Researcher: The target is the protein NifZ from Klebsiella oxytoca: MRPKFTFSEEVRVVRAIRNDGTVAGFAPGALLVRRGSTGFVRDWGVFLQDQIIYQIHFPETDRIIGCREQELIPITQPWLAGNLQYRDSVTCQMALAVNGDVVVSAGQRGRVEATDRGELGDSYTVDFSGRWFRVPVQAIALIEEREE

The starting minibinder is: MKEVTINKLEIREAPNEMLVQIEFTVKDEQGVESEWSATAQVKFKGGRAIAFLFIFRPGGVPSLAEFEVDPDASAEGIAEEVAEKMREVVNQ

This is the structural model for those sequences.
């Protein structure tokens, strides 16, 4: 297995990282790393034989936080804060109907379950309260994670 | 029955996807006309083609539809399938 990032490489986190209960000194669900934060690779390991977890040092908070490979991009990669990523929390900007029935209300919260990056444009599969819908980007807006 | 008149239909193609963009006029049962638009993203995968249709109506609730189209049809044939589904959804 070949890691994408190497020791001391600077990377950017493309989603907020919250404590799943395993980080001592923080409540479960507490914000550990803001989306867009940058840090440096200090170590990495393979979890469950097929998941690479990087130990990233975030100088701004002086924390070392485990990040999945999918949560990181190289610092040299252009990053637009408005690009939605897997597991981003979003609001629906409008009500949406299927077969004449409103199935998503304006302002309803959802979570990005898949991104479809295409040459002809991006679209997203969003979980709105257990129901999944593919929507264009103009139908949704990112909910920024609160800093605590 | 609402009357649909397509004013513009544009097709863009890429190796594993297609985009259909439609501008159309809807005349309601009272004769009131409004200008609507629709976008369908067609994804080709595993020998299947799935269309994801999004219809914008002025002052109303946008509609979503997901449906299979003929993966072996021409781009124009697929666009016709999308337009037919669009007319169906407009009248729901």
């Amino acid at each position: 297995m070949r890691p994408k990032f190497t020791f001391s490489e600077e990377v950017r986190v493309v989603r907020a990282i919250r404590n799943d209960g395993t980080v001592a000194g923080f409540a479960p669900g507490a914000l550990l790393v803001r989306r867009g934060s940058t840090g440096f690779v200090r170590d990495w390991g393979v979890f469950l034989q097929d998941q690479i977890i990087y130990q990233i040092h975030f100088p701004e908070t002086d924390r070392i936080i485990g990040c999945r490979e999918q949560e990181l991009i190289p610092i040299t990669q252009p990053w637009l804060a408005g690009n939605l990523q897997y597991r981003d929390s979003v609001t629906c900007q409008m009500a949406l109907a299927v077969n004449g029935d409103v199935v998503v209300s304006a302002g309803q919260r959802g979570r990005v379950e898949a991104t479809d990056r295409g040459e002809l444009g991006d679209s997203y599969t969003v979980d709105f309260s257990g129901r999944w819908f593919r929507v264009p980007v103009q139908a949704i807006a990112l909910i920024e994670e609160r800093e605590e | 029955m609402k009357e649909v008149t397509i004013n513009k239909l544009e097709i863009r193609e890429a190796p594993n996807e297609m985009l259909v963009q439609i501008e159309f006029t809807v005349k309601d049962e009272q004769g009131v006309e409004s200008e609507w638009s629709a976008t369908a993203q067609v994804k080709f995968k595993g020998g299947r083609a799935i269309a994801f249709l999004f219809i914008f109506r002025p002052g109303g609730v946008p509609s979503l539809a997901e449906f299979e189209v003929d993966p072996d049809a021409s781009a124009e044939g697929i666009a016709e399938e999308v337009a037919e589904k669009m007319r169906e959804v407009v009248n729901q």

Modeller: All structures and binding changes here are computed predictions, not observations.

Researcher: Say what F56N/S63E/L64I in the binder does to the interaction.

Modeller: It is predicted to tighten it, and becomes the reference. Binder S63 only grazes target A97, whereas E63 lies against A97 and V98 and hydrogen-bonds to the backbone of N99 and G100. I64 keeps the backbone bond to target A97 but leaves L96, and N56 gives up phenylalanine's contacts with target M94 and Q138. No single change can take the credit.

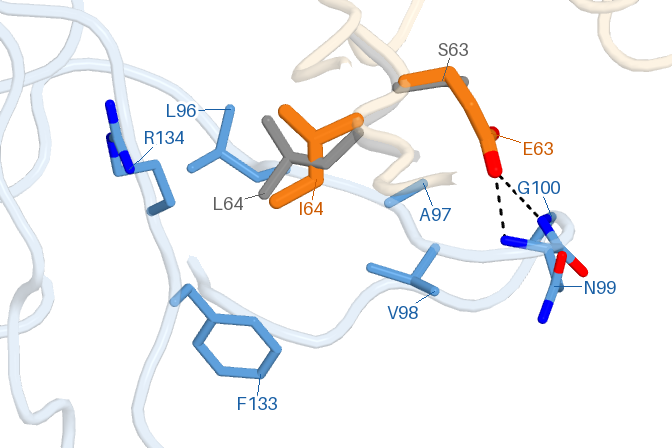
L64I and S63E near target L96 to G100 and F133, with old side chains gray, new ones orange and target residues blue. Dashes in these pictures mark polar contacts in a single prediction; some don't hold up in repeat predictions, and the text doesn't count them.

Researcher: Is the I64L/A83L mutant predicted to bind more strongly?

Modeller: No, it appears comparable, so the reference stays. Leucine at 64, in the binder's fifth strand, trades target V98 for L96, one hydrophobic neighbour for another. Position 83, in the binder's helix, makes no lasting target contact either way.

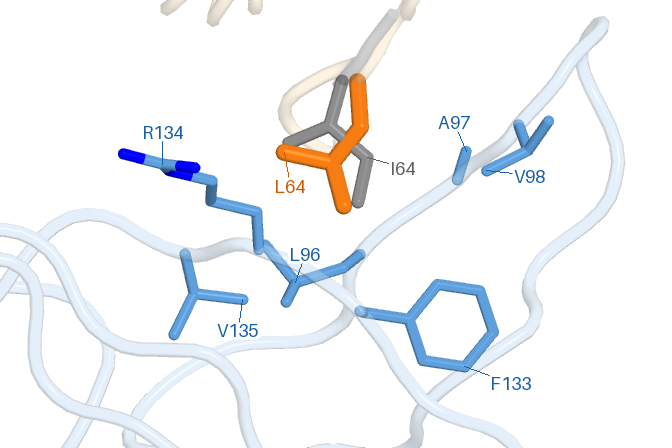
I64L near target L96, V98 and F133.

Researcher: Does P15E bind more tightly or more loosely than the reference?

Modeller: Neither, by prediction, and it is not kept. This binder loop position only brushes target E119 with either residue, probably too lightly for the added charge to matter.

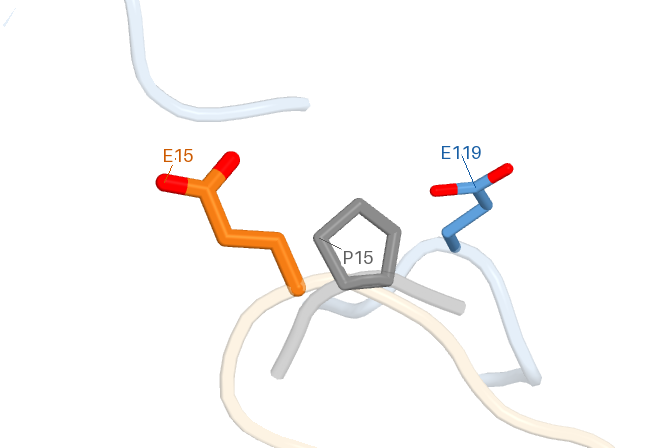
P15E beside target E119.

Researcher: After V61Y/I64F, how well does the binder bind?

Modeller: Far less well, the prediction says, and the mutant is dropped. In the reference, these fifth-strand residues meet the target's A95 to V98 strand, V102 and F133. The aromatic rings may crowd that pairing, but the mutant cannot be placed reliably, so no contacts confirm this.

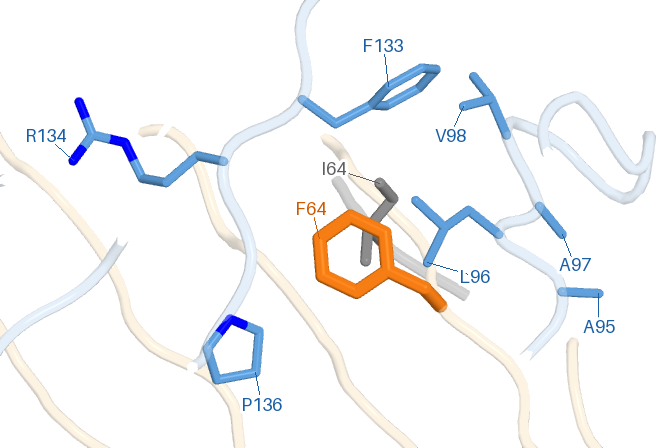
I64F with target L96, A97, V98 and F133.

Researcher: What does G60N/P62L do to the interaction?

Modeller: It tightens the modelled interaction, and both changes are carried forward. Binder G60 has no steady partner, but N60 touches target M94 and hydrogen-bonds to the backbones of Q93 and A95. L62 keeps proline's contacts and adds target L96, P136 and a backbone bond to A95. Leucine has the backbone NH that proline lacks, so the pair plausibly extends the strand pairing while covering more hydrophobic surface.

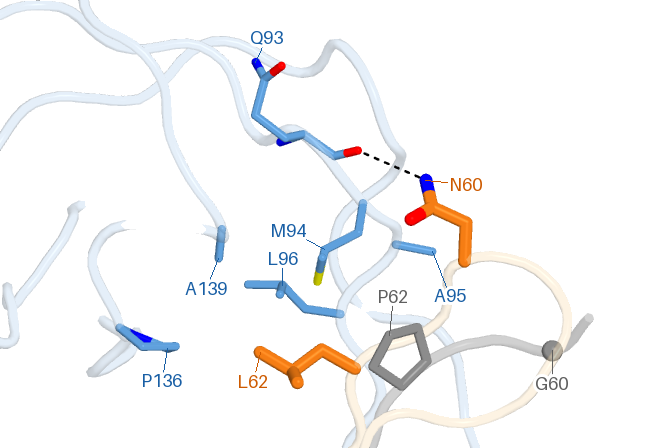
P62L and G60N with target Q93 to L96 and P136.

Researcher: Is V61I predicted to bind more strongly?

Modeller: No, it appears comparable, and valine stays. Both residues only skim target A95 and A97, so the extra carbon seems to find little to bury.

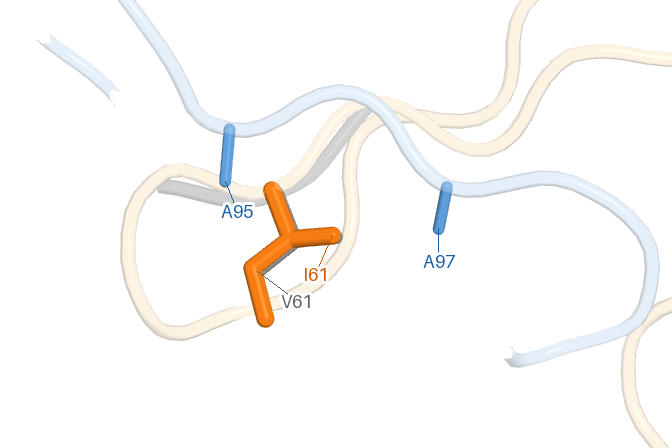
V61I beside target A95 and A97.

Researcher: Is A14R/E17K tighter or looser than the reference?

Modeller: Neither; it is expected to bind about as well and is set aside. In the binder's first strand, R14 keeps alanine's contacts and adds a salt bridge to target E119. In the second, K17 bridges to target D116 and bonds to the backbone of G121 instead of E119. The charges suit this acidic stretch, but shedding water may cost what the bridges gain.

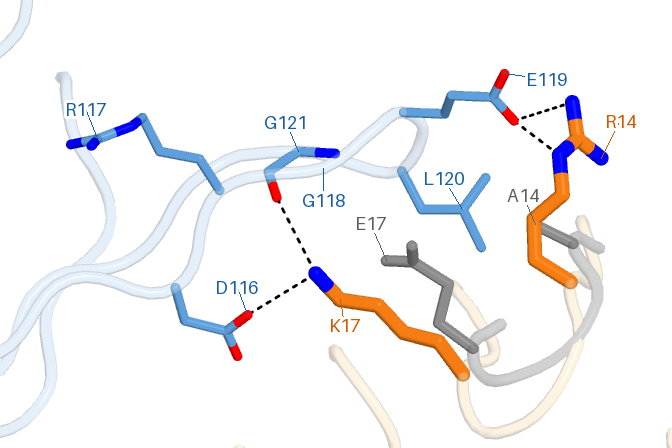
E17K and A14R along target D116 to G121.

Researcher: How well does it bind after M18L/Q41D/L62W?

Modeller: Far less well, by prediction, so the reference stands. Binder D41 loses glutamine's hydrogen bond to target S123 and sits near the like-charged D116, though it bridges to R134. W62 keeps its backbone bonds but leaves target L96 for Q138 and A139. Binder position 18 hardly reaches target L120 either way. Repulsion or a poorly fitting ring could be responsible, but neither is isolated.

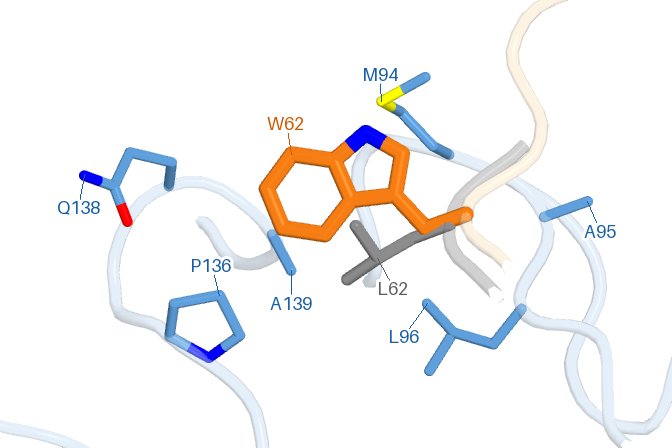
L62W among target M94, L96, P136, Q138 and A139.

Researcher: Say what Q41Y does to the interaction.

Modeller: Nothing notable; the predicted interaction holds, and glutamine stays. Tyrosine in the binder's third strand exchanges the hydrogen bond to target S123 for contact with G121, suggesting that bond is replaceable.

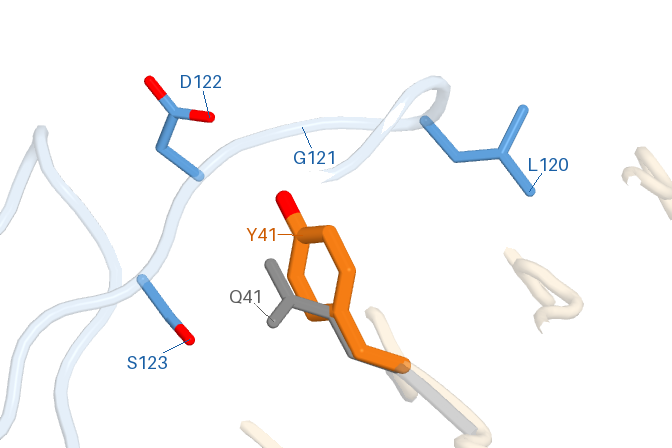
Q41Y near target G121 and S123.

Researcher: Is I64L alone predicted to bind more strongly?

Modeller: Yes, slightly, and it becomes the reference. L64 retains target V98, F133 and the backbone bond to A97, and also reaches L96. Branching farther from the backbone may fit this hydrophobic patch better. The earlier mutant with this change loses V98, but it also carries A83L and lacks G60N/P62L.

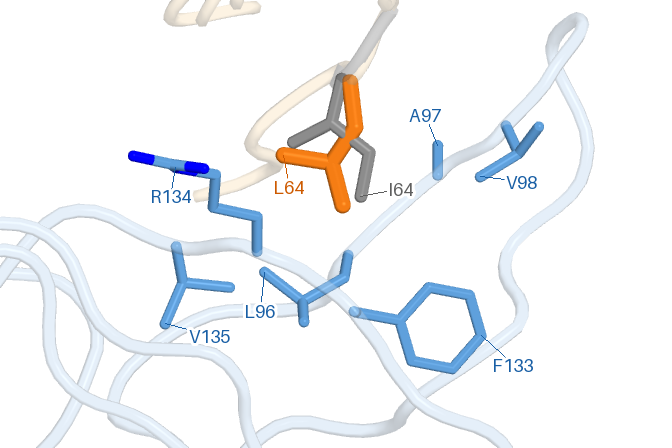
I64L against target L96, V98 and F133.

Researcher: Does R12L/E63L/L64M bind more tightly or more loosely?

Modeller: Computed binding is about the same, and nothing is kept. Binder M64 reproduces leucine's contacts, as a flexible hydrophobic chain can. L12 withdraws from target L120, and L63 loses the bonds to target N99 and G100. New hydrogen bonds between binder N16 and target E119 may compensate.

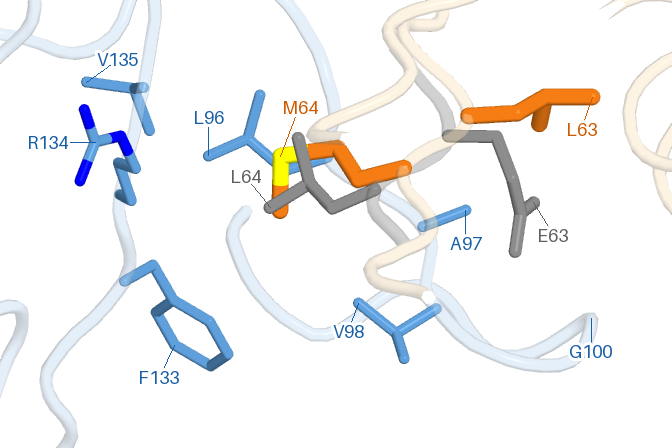
L64M and E63L near target L96 to V98, G100 and F133.

Researcher: After V4I/F54Y/R87K, how well does it bind?

Modeller: About as well as before, the model suggests, so the reference is unchanged. Y54, in the binder's fourth strand, rests on target V135 and P136 just as phenylalanine does. Binder positions 4 and 87 have no stable target contact before or after.

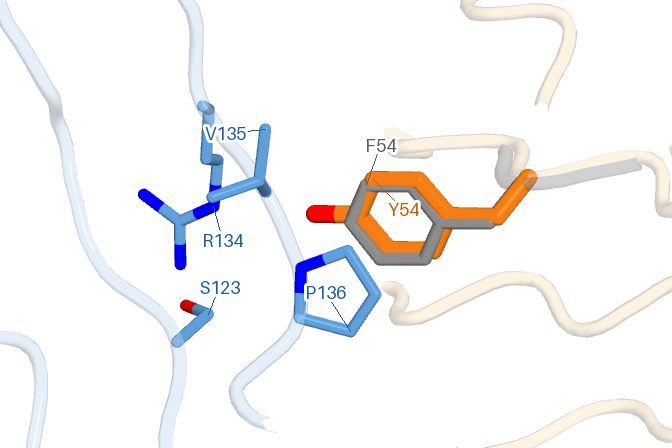
F54Y beside target V135 and P136.

Researcher: What does A14L/V61W/E63V do to the interaction?

Modeller: The modelled interaction holds, and the changes are not adopted. L14 meets target E119 and L120 as alanine does. W61 shifts from target A95 to A97 and V102, while V63 loses glutamate's hydrogen bonds. Binder position 61 can evidently hold a large ring here, which casts suspicion on I64F in V61Y/I64F, though the backgrounds differ.

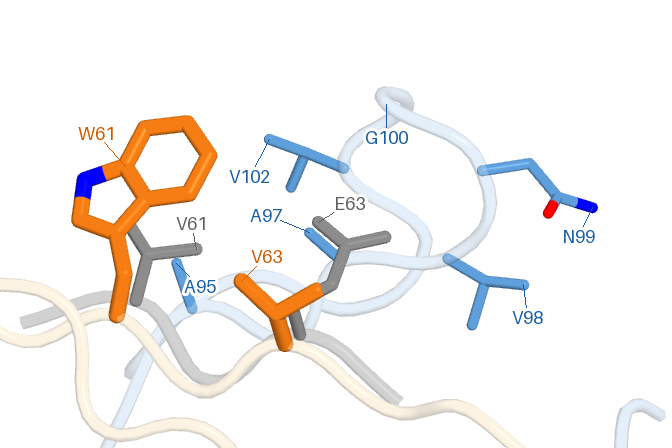
V61W and E63V with target A95, A97, N99, G100 and V102.

Researcher: Is L64D predicted to bind more strongly?

Modeller: No, it appears to bind far more weakly and is discarded. D64 loses leucine's contacts with target L96, V98 and F133, along with the backbone bond to A97, and merely grazes A97 and R134. A carboxylate is costly to bury, which probably disrupts this end of the strand pairing.

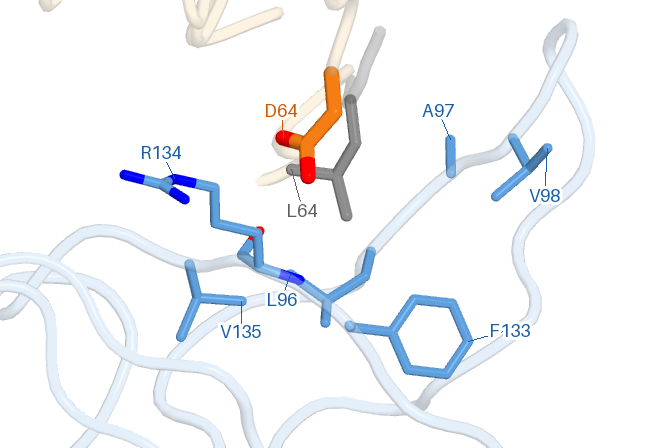
L64D with target L96 to V98, F133 and R134.

Researcher: Is F54Y alone tighter or looser than the reference?

Modeller: Neither, by prediction, and phenylalanine stays. Both rings lie against target V135 and P136, and the hydroxyl brings no evident advantage.

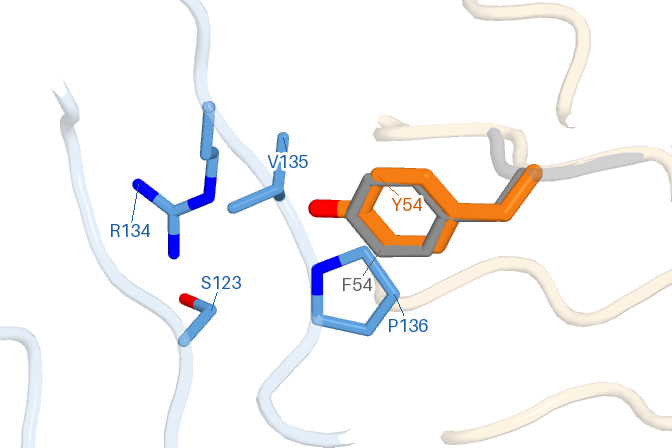
F54Y near target R134, V135 and P136.

Researcher: And how well does it bind after E63S?

Modeller: It is expected to bind about as well, so glutamate remains. Serine loses target V98 and the bonds to N99 and G100, which therefore seem dispensable here. The contacts thus leave the gain from F56N/S63E/L64I unexplained: F56N is never tested alone, and the background has since changed.

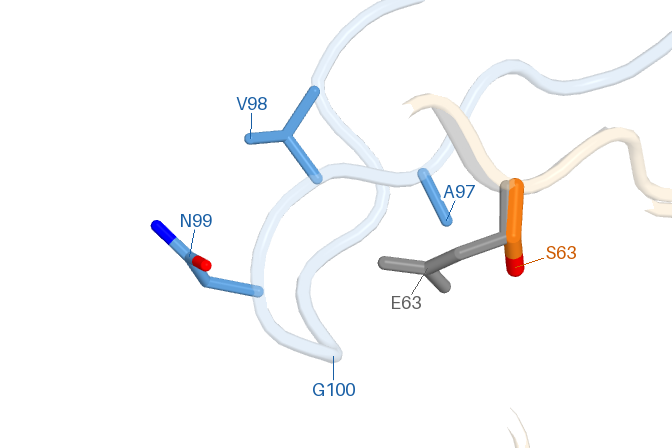
E63S beside target A97 to G100.

Researcher: Which design is best overall?

Modeller: The one carrying F56N/G60N/P62L/S63E, predicted to bind far better than the start, with a confidently modelled interface: MKEVTINKLEIREAPNEMLVQIEFTVKDEQGVESEWSATAQVKFKGGRAIAFLFINRPGNVLELAEFEVDPDASAEGIAEEVAEKMREVVNQ

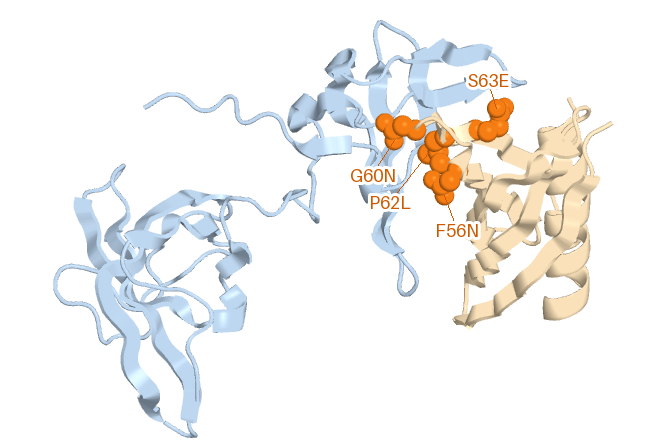
The whole final complex, with the target pale blue, the binder pale orange and side chains that differ from the start as orange spheres.

Researcher: What does this target want from a binder?

Modeller: The predictions favor a binder strand that pairs backbone to backbone with target A95 and A97 and lays medium-sized hydrophobic side chains over M94, L96, V98, F133 and P136. In the binder, that means N60 together with L62, and leucine at 64, with isoleucine or methionine close. Phenylalanine or tyrosine at 54 covers target V135 and P136.

The binder's first two strands surround target L120, and binder K43 pairs with target D116, but extra salt bridges nearby bring no predicted gain. Binder positions 61 and 63 accept varied side chains. The predictions argue against aspartate at 64 and, less certainly because they come with other changes, against phenylalanine at 64, tryptophan at 62 and aspartate at 41.